# Mutating a nanobody against an Oscillospiraceae RNA-binding protein

A leucine on one of the target's strands lay at the centre of this site, with side chains from every CDR of the starting nanobody gathered around it. The target was an RNA-binding protein from Oscillospiraceae, and the site ran from its strands to a neighbouring helix. All structures and binding outcomes described here were computational estimates, and none was measured.

Target sequence: MAKKKEEAKALLYKGRQLVKRGNVIIYGDACDKYYLRMTILKTKMVEDVEVATYIYIELISSADDKTVKKAERQDMYEALDIGGFWLEEALGAN

Starting nanobody: QVQLQESGGGLVQAGGSLRLSCAASGSDISGSSMGWYRQAPGKQREFVAISWDGLTFYAGSVKGRFTISRDNAKNTVYLQMNSLEPEDTAVYYCNVNRGLREYWGQGTQVTVSA

A model of the two together, with the target as the first chain:
């Protein structure tokens, strides 16, 4: 695998991967039935660090890449909280 | 391989402050995500704070009281904890991701007495 420059940034969050490319964050795995896409639409600087202040959140069906749930939040943790809840519910489909 | 060593834990009265440190060795962590998690007895490990690709965010329960920072020259990440409450009592773990490779410290105990 070729070494990557800075095209994508990744980490594990609550056991699932978060991958950031520019202002778009994917949470989960596109090989699962659903994944989460978050788009950072606004940021501000707080004490010399960048903080997301407007995030568009979509739960996406991997079968057709269509949005099945959407919301907007003004805090990244809140966006991950609601989006993570949607993703767990959708993948657990009980 | 990255090895992480936390320090700075201890016993403190409610309302007090502590500063945790996590020193990394083995590799430069300047391009990595860095975070703090905690685990109270009988509970699952929970997210506290993260610094990732120029973004910083915190769990709601610590926002405004805790601050994550880094000193790349010392290969170290910090967690400044102010206005501590008994509910903050936990083992605090440093977490570094280099891509999808996770590294964890051994943990440092923080105990906040009423």

Residues are numbered sequentially along each chain, without an antibody numbering scheme. The central leucine was target L11, contacted by binder S33, I50, W52, N97 and L100. On the helix, target Y77 met binder F47, F57 and A59. Each mutant was made from the running best and compared with it.

## L55I and G99L

Combining L55I in CDR2 with G99L in CDR3 gave a far poorer predicted binder. Binder I55 lay against target K20, as the leucine had. Binder G99 had grazed target A10 and L11, whereas L99 found no stable partner. A new contact between binder W52 and target A10 did not compensate, and neither mutation could be blamed alone.

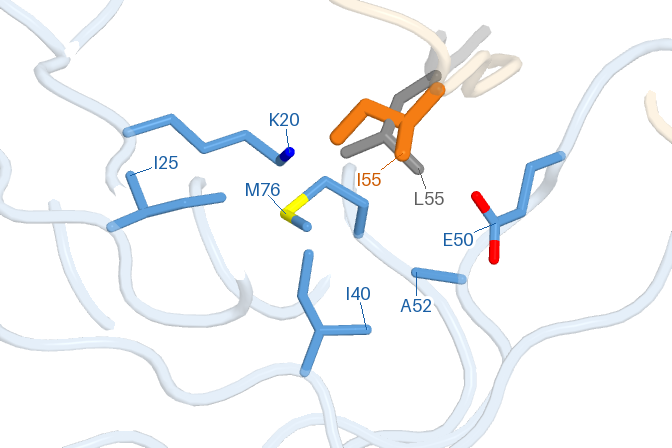
L55I near target K20, I40 and A52, with the old side chain in gray, the new one in orange and target residues in blue. Each close-up shows one of several predicted models, with close polar atoms joined by dashes; only those that persist from model to model count as bonds in the text.

## E102L

The CDR3 mutation E102L was expected to reduce affinity. Both glutamate and leucine rested against target L12, so the contacts did not explain the loss. Matching a hydrophobic target residue with another hydrophobic side chain was not enough to help.

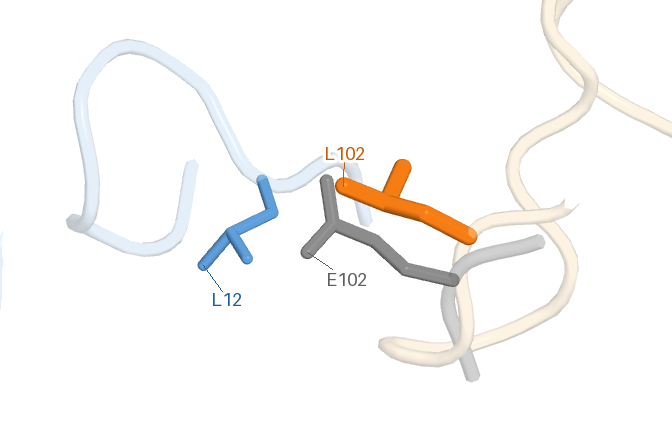
E102L beside target L12.

## D53I and L100P

With D53I in CDR2 and L100P in CDR3, the nanobody was much less likely to bind, by the model, and could not be placed reliably. Binder D53 had touched target K9 and formed a salt bridge with K20, while binder L100 had covered target A10, L11, L12 and Q17. Isoleucine removed the charge and proline would have constrained the loop; either could have been costly.

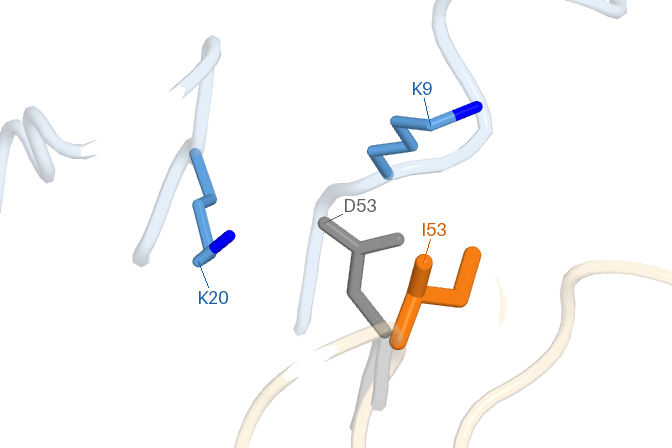
D53I with target K9 and K20.

## S33Y and E102F

S33Y in CDR1, paired with E102F in CDR3, sharply lowered predicted affinity. No dependable binding arrangement emerged. Binder S33 had sat against target L11 and binder E102 against target L12. An aromatic ring may have been too large for the serine's place, although the pair did not isolate that effect.

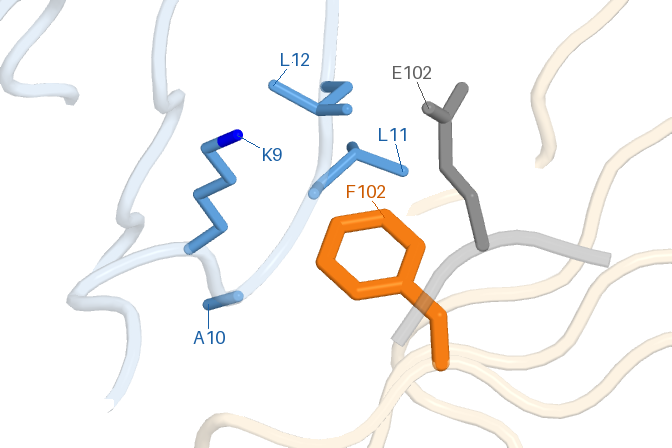
E102F with the target stretch from K9 to L12.

## Y58F

Y58F in CDR2 produced a better predicted binder and became the running best. The mutation removed only a hydroxyl, and the ring made just a glancing contact with target Y77 before and after. The contacts offered no clear reason for the gain.

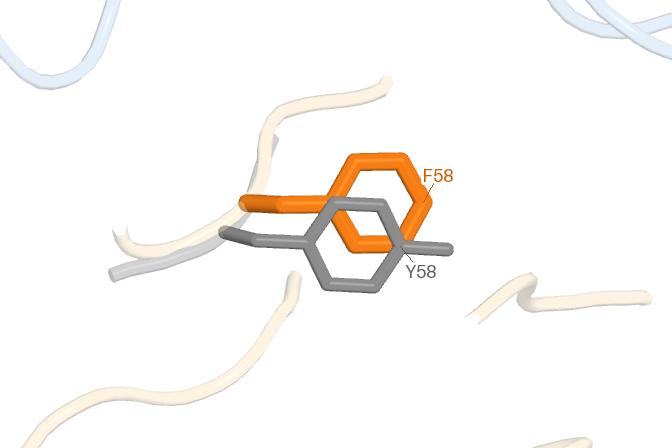
Y58F, with no target residue close enough to be drawn.

## W52Q and R98H

The model rated the mutant carrying W52Q in CDR2 and R98H in CDR3 far less likely to bind. Its position on the target became uncertain. Binder W52 had spread across target K9, L11, L18, V19, K20 and I25, a surface of aliphatic groups and lysine stems, while binder R98 had made no lasting contact. Putting a polar amide on that surface was the likelier cause, though it was not tested separately.

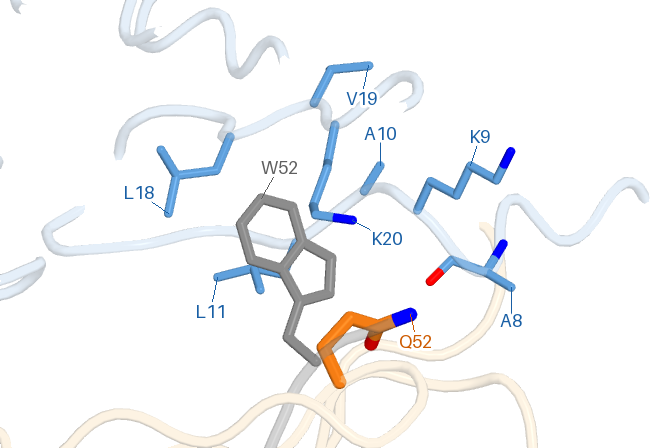
W52Q laid onto the earlier design's pose, near target K9, L11, L18, V19 and K20.

## G99D

On its own, G99D in CDR3 made a poorer predicted binder. The glycine's light touch on target A10 and L11 disappeared, and the aspartate gained no steady contact in return. The loop may have needed glycine's small size or backbone freedom.

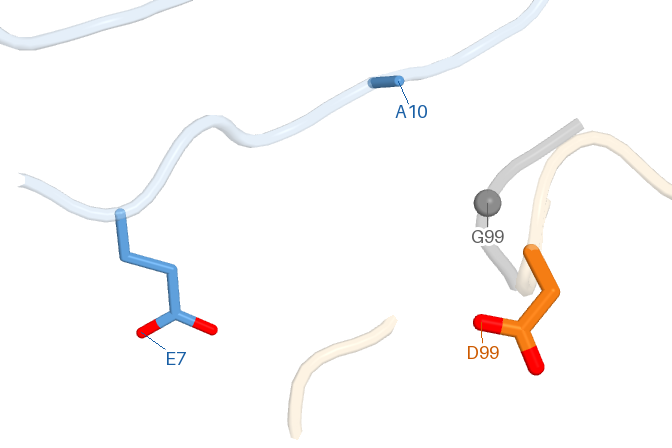
G99D near target E7 and A10.

## G99Y

G99Y was also expected to reduce affinity. The tyrosine did not settle against the target, and neighbouring binder L100 lost its contact with target L12. Since an acid and an aromatic had both fared worse, the loss of glycine itself seemed the simplest explanation.

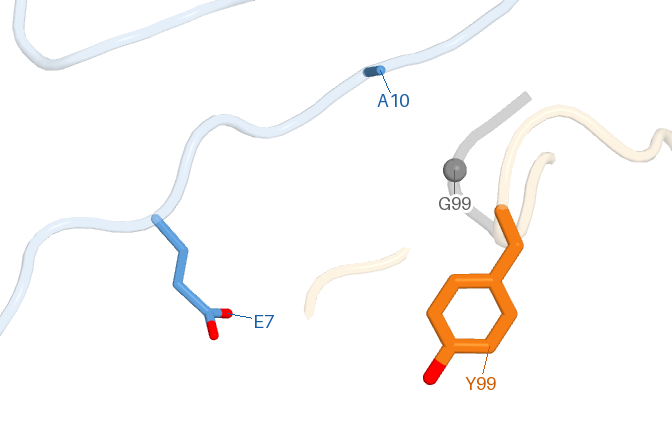
G99Y near target E7 and A10.

## G99T and L100F

Predicted binding fell steeply with the adjacent CDR3 mutations G99T and L100F. Threonine, like the earlier replacements for binder G99, had no consistent partner. Binder F100 kept target A10 and Q17 and reached V19, but gave up L11 and L12. Leaving those leucines may have added to the cost of replacing the glycine.

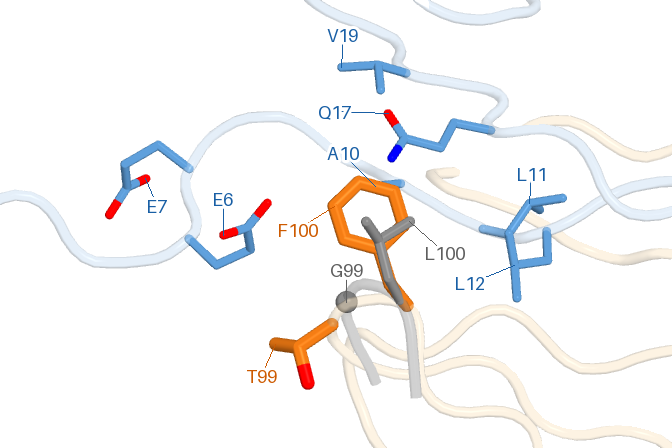
L100F and G99T with target A10, L11, L12, Q17 and V19.

## G31D and W52I

Together, G31D in CDR1 and W52I in CDR2 were expected to enhance affinity, and both joined Y58F in the running best. Where binder G31 had made no steady contact, D31 formed a salt bridge and a backbone hydrogen bond with target K9. Binder I52 covered target K9, A10, L11 and K20, a smaller footprint than tryptophan's. Unlike the earlier glutamine, it kept the position hydrophobic.

The surroundings adjusted as well. Binder S33 gained a hydrogen bond to the backbone of target A10, binder I50 reached target Y13, and binder D53 added a backbone hydrogen bond with target K20. Binder F57 and A59 lost target Y77. A closer fit along the strands plausibly outweighed that loss, but the credit belonged to the pair.

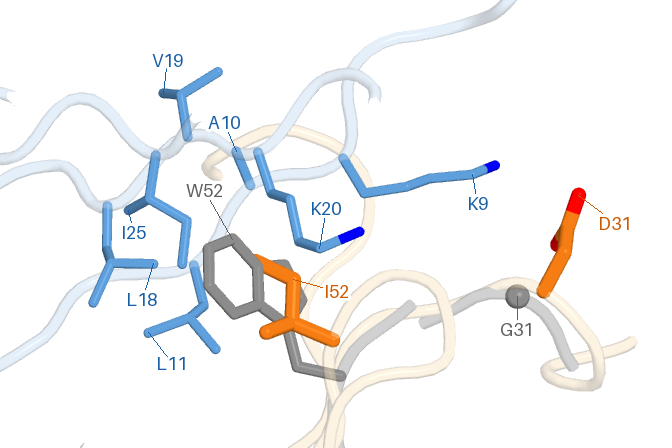
W52I and G31D with target K9, A10, L11, L18 and K20.

## G54N and L55G

Introducing G54N and L55G into CDR2 left a much poorer predicted binder, with no reliable placement. Binder G54 had only brushed target E50, but in the running best binder L55 nestled among target K20, I40, V51 and A52. Glycine would have left that largely hydrophobic patch uncovered, and asparagine may also have disturbed the loop.

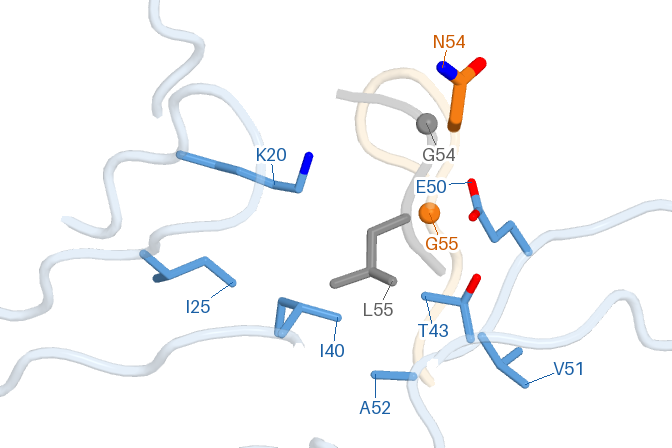
L55G and G54N laid onto the earlier design's pose, near target K20, I40, E50, V51 and A52.

## S33K and N97W

S33K in CDR1 with N97W in CDR3 made binding far less likely, by the model. The complex could not be predicted with confidence. Both original residues had touched target L11, and the serine had also hydrogen-bonded to the backbone of target A10. Much larger side chains probably crowded this close approach to the strand.

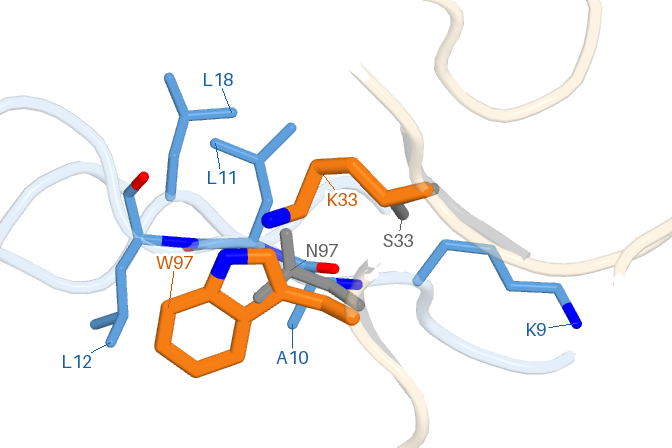
N97W and S33K laid onto the earlier design's pose, near target A10, L11 and L12.

## D53G and F57I

The CDR2 pair D53G and F57I yielded a better predicted binder and was carried forward into the running best. Binder G53 gave up the aspartate's packing against target K9 and K20 and its salt bridge, yet kept the backbone hydrogen bond with target K20. Binder I57 held target M76 and L80, as phenylalanine had.

Nearby, binder F58 now lay against target V49 and V51, and binder A59 regained target Y77. The smaller residues may have let CDR2 seat more snugly, although their separate contributions were unknown. In this setting, the salt bridge was dispensable.

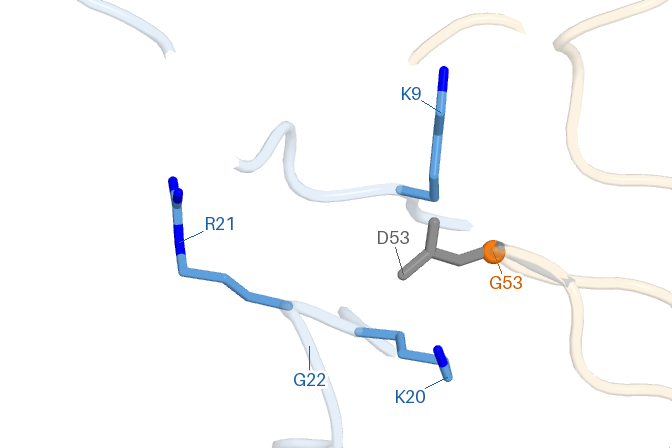
D53G with target K9, K20, R21 and G22.

## G53L and F58I

A large drop in predicted affinity followed G53L and F58I in CDR2. Binder L53 touched target L11, L18, V19 and K20 but lacked the backbone hydrogen bond, while binder I58 left target V49 and V51 and merely skimmed Y77.

Binder D31 and S33 lost their hydrogen bonds with target K9 and A10, and the serine also came away from target L11. New contacts from binder F47, I57 and N97 to target K14, Y13 and L12, respectively, suggested a shifted interface in which added packing did not replace what was lost.

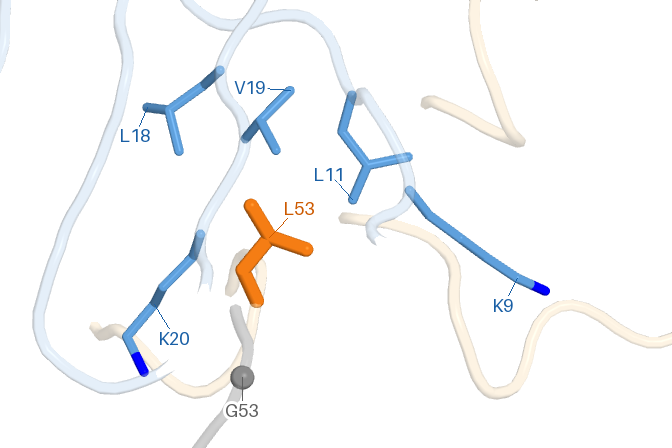
G53L among target K9, L11, L18, V19 and K20.

## E102I

E102I in CDR3 left predicted binding essentially unchanged and was not kept. Isoleucine preserved the contact with target L12, while binder I50 lost target Y13 and binder L100 lost target Q17. As with leucine earlier, a hydrophobic replacement here brought no advantage.

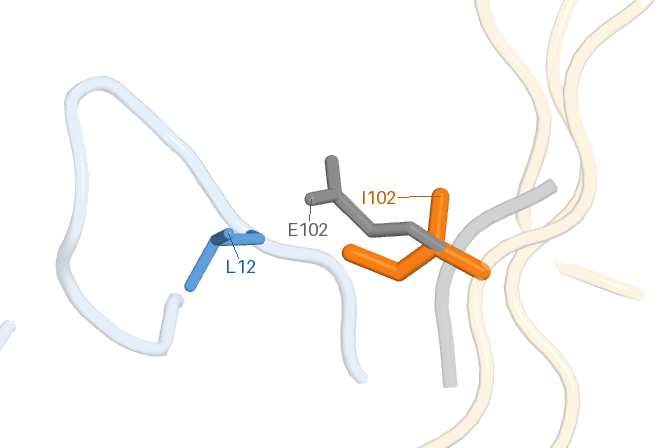
E102I beside target L12.

## G54F and N97F

The mutant with G54F in CDR2 and N97F in CDR3 was a far poorer predicted binder and had no convincing docked position. Binder G54 had lain lightly against target E50. Binder N97 had touched target L11 and hydrogen-bonded to the backbone of target L12, a bond that a phenyl ring could not supply. Bulk at either position may also have interfered.

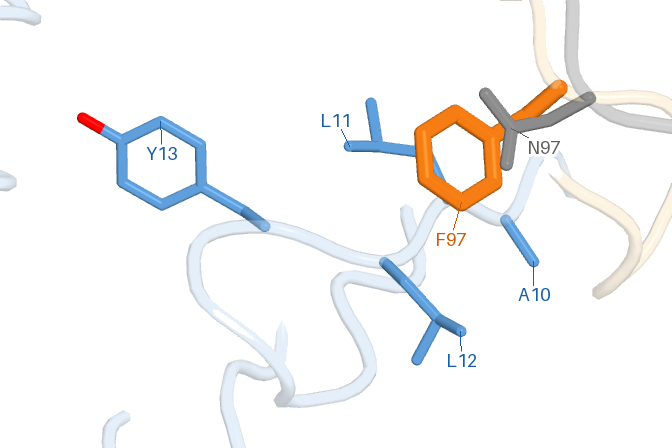
N97F with target A10, L11, L12 and Y13.

## D31I and I50Y

D31I in CDR1 and I50Y in CDR2 were expected to reduce affinity greatly. Binder I31 lost the backbone hydrogen bond with target K9 and had no charge to complement the lysine. Binder Y50 kept target L11 but lost Y13. Contacts from binder I52 to target L18 and from binder I57 to target L80 also vanished, suggesting a broader loosening.

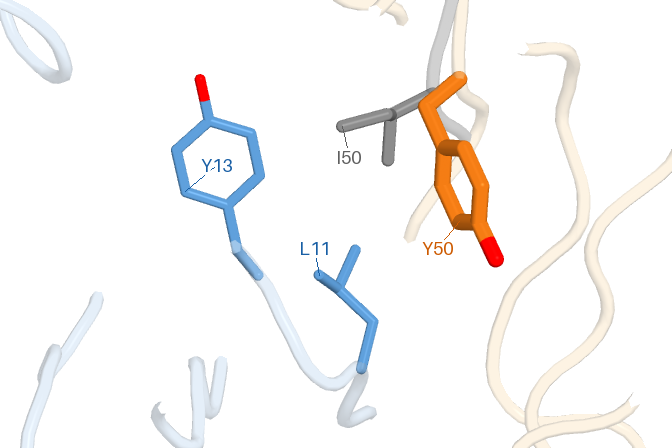
I50Y with target L11 and Y13.

## I57L

The conservative CDR2 mutation I57L made the nanobody less likely to bind, by the model. Leucine retained target M76 but no longer reached L80. Because the two side chains are isomers, the loss pointed to shape and coverage of the helix more than to hydrophobicity.

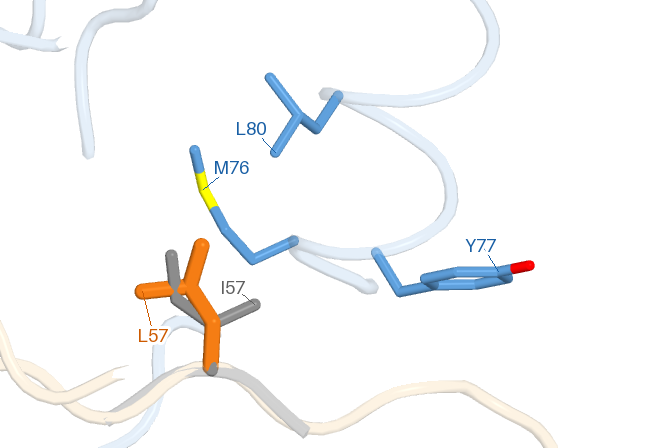
I57L against target M76, Y77 and L80.

## L55G and G99L

L55G in CDR2 combined with G99L in CDR3 gave a much poorer predicted binder, whose placement was unresolved. It removed the binder leucine that had met target K20, I40, V51 and A52, and replaced the glycine beside target A10 and L11. Each mutation had appeared in an earlier unfavorable pair, but neither was tried alone.

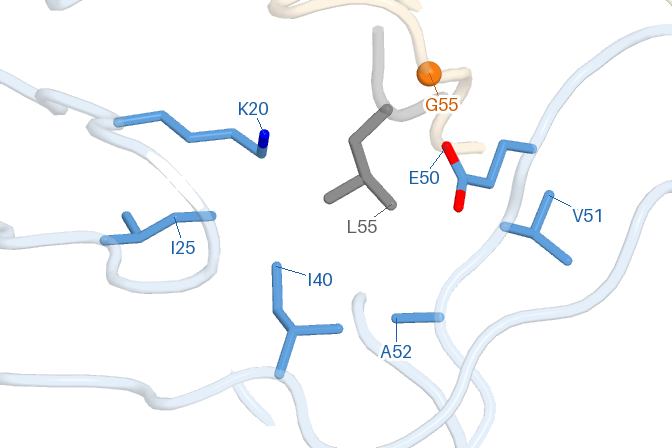
L55G laid onto the earlier design's pose, near target K20, I40, V51 and A52.

## G31D, W52I, D53G, F57I and Y58F together

The overall best design carried G31D, W52I, D53G, F57I and Y58F. It was a far better predicted binder than the starting nanobody, and its interface was modelled with confidence.

Final nanobody: QVQLQESGGGLVQAGGSLRLSCAASGSDISDSSMGWYRQAPGKQREFVAISIGGLTIFAGSVKGRFTISRDNAKNTVYLQMNSLEPEDTAVYYCNVNRGLREYWGQGTQVTVSA

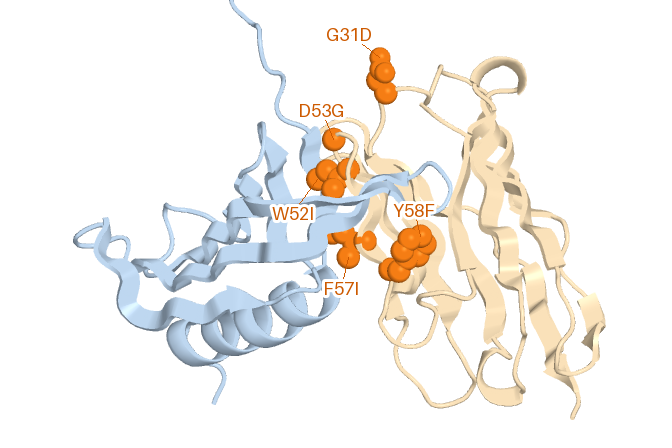
The whole final complex, with the target in pale blue, the binder in pale orange and side chains that differ from the start as orange spheres.

## What this target wanted from a binder

Along the target strand from K9 to Y13, the predictions favored aliphatic packing flanked by compact polar residues. Binder I50 and I52 covered target L11, and binder L100 met target L12 and Q17. Binder D31, S33 and N97 made hydrogen bonds involving backbone atoms with target K9, A10 and L12, respectively.

CDR2 carried much of the remaining interface. Binder G53 and T56 made backbone hydrogen bonds with target K20 and E50. The favored side chains around them were hydrophobic: binder L55 against target I40, V51 and A52, binder F58 against target V49 and V51, and binder I57 spanning target M76 and L80. Binder F47 and A59 met target Y77, and binder K63 paired with target D75, though these positions were never varied.

The predictions favored keeping glycine at binder position 99 and gave no reward for hydrophobic replacements at 102. On the less certain evidence of paired mutations, they also argued against bulky residues at binder positions 33, 53, 54 and 97, tyrosine at 50, glutamine at 52, and replacing the leucines at 55 and 100.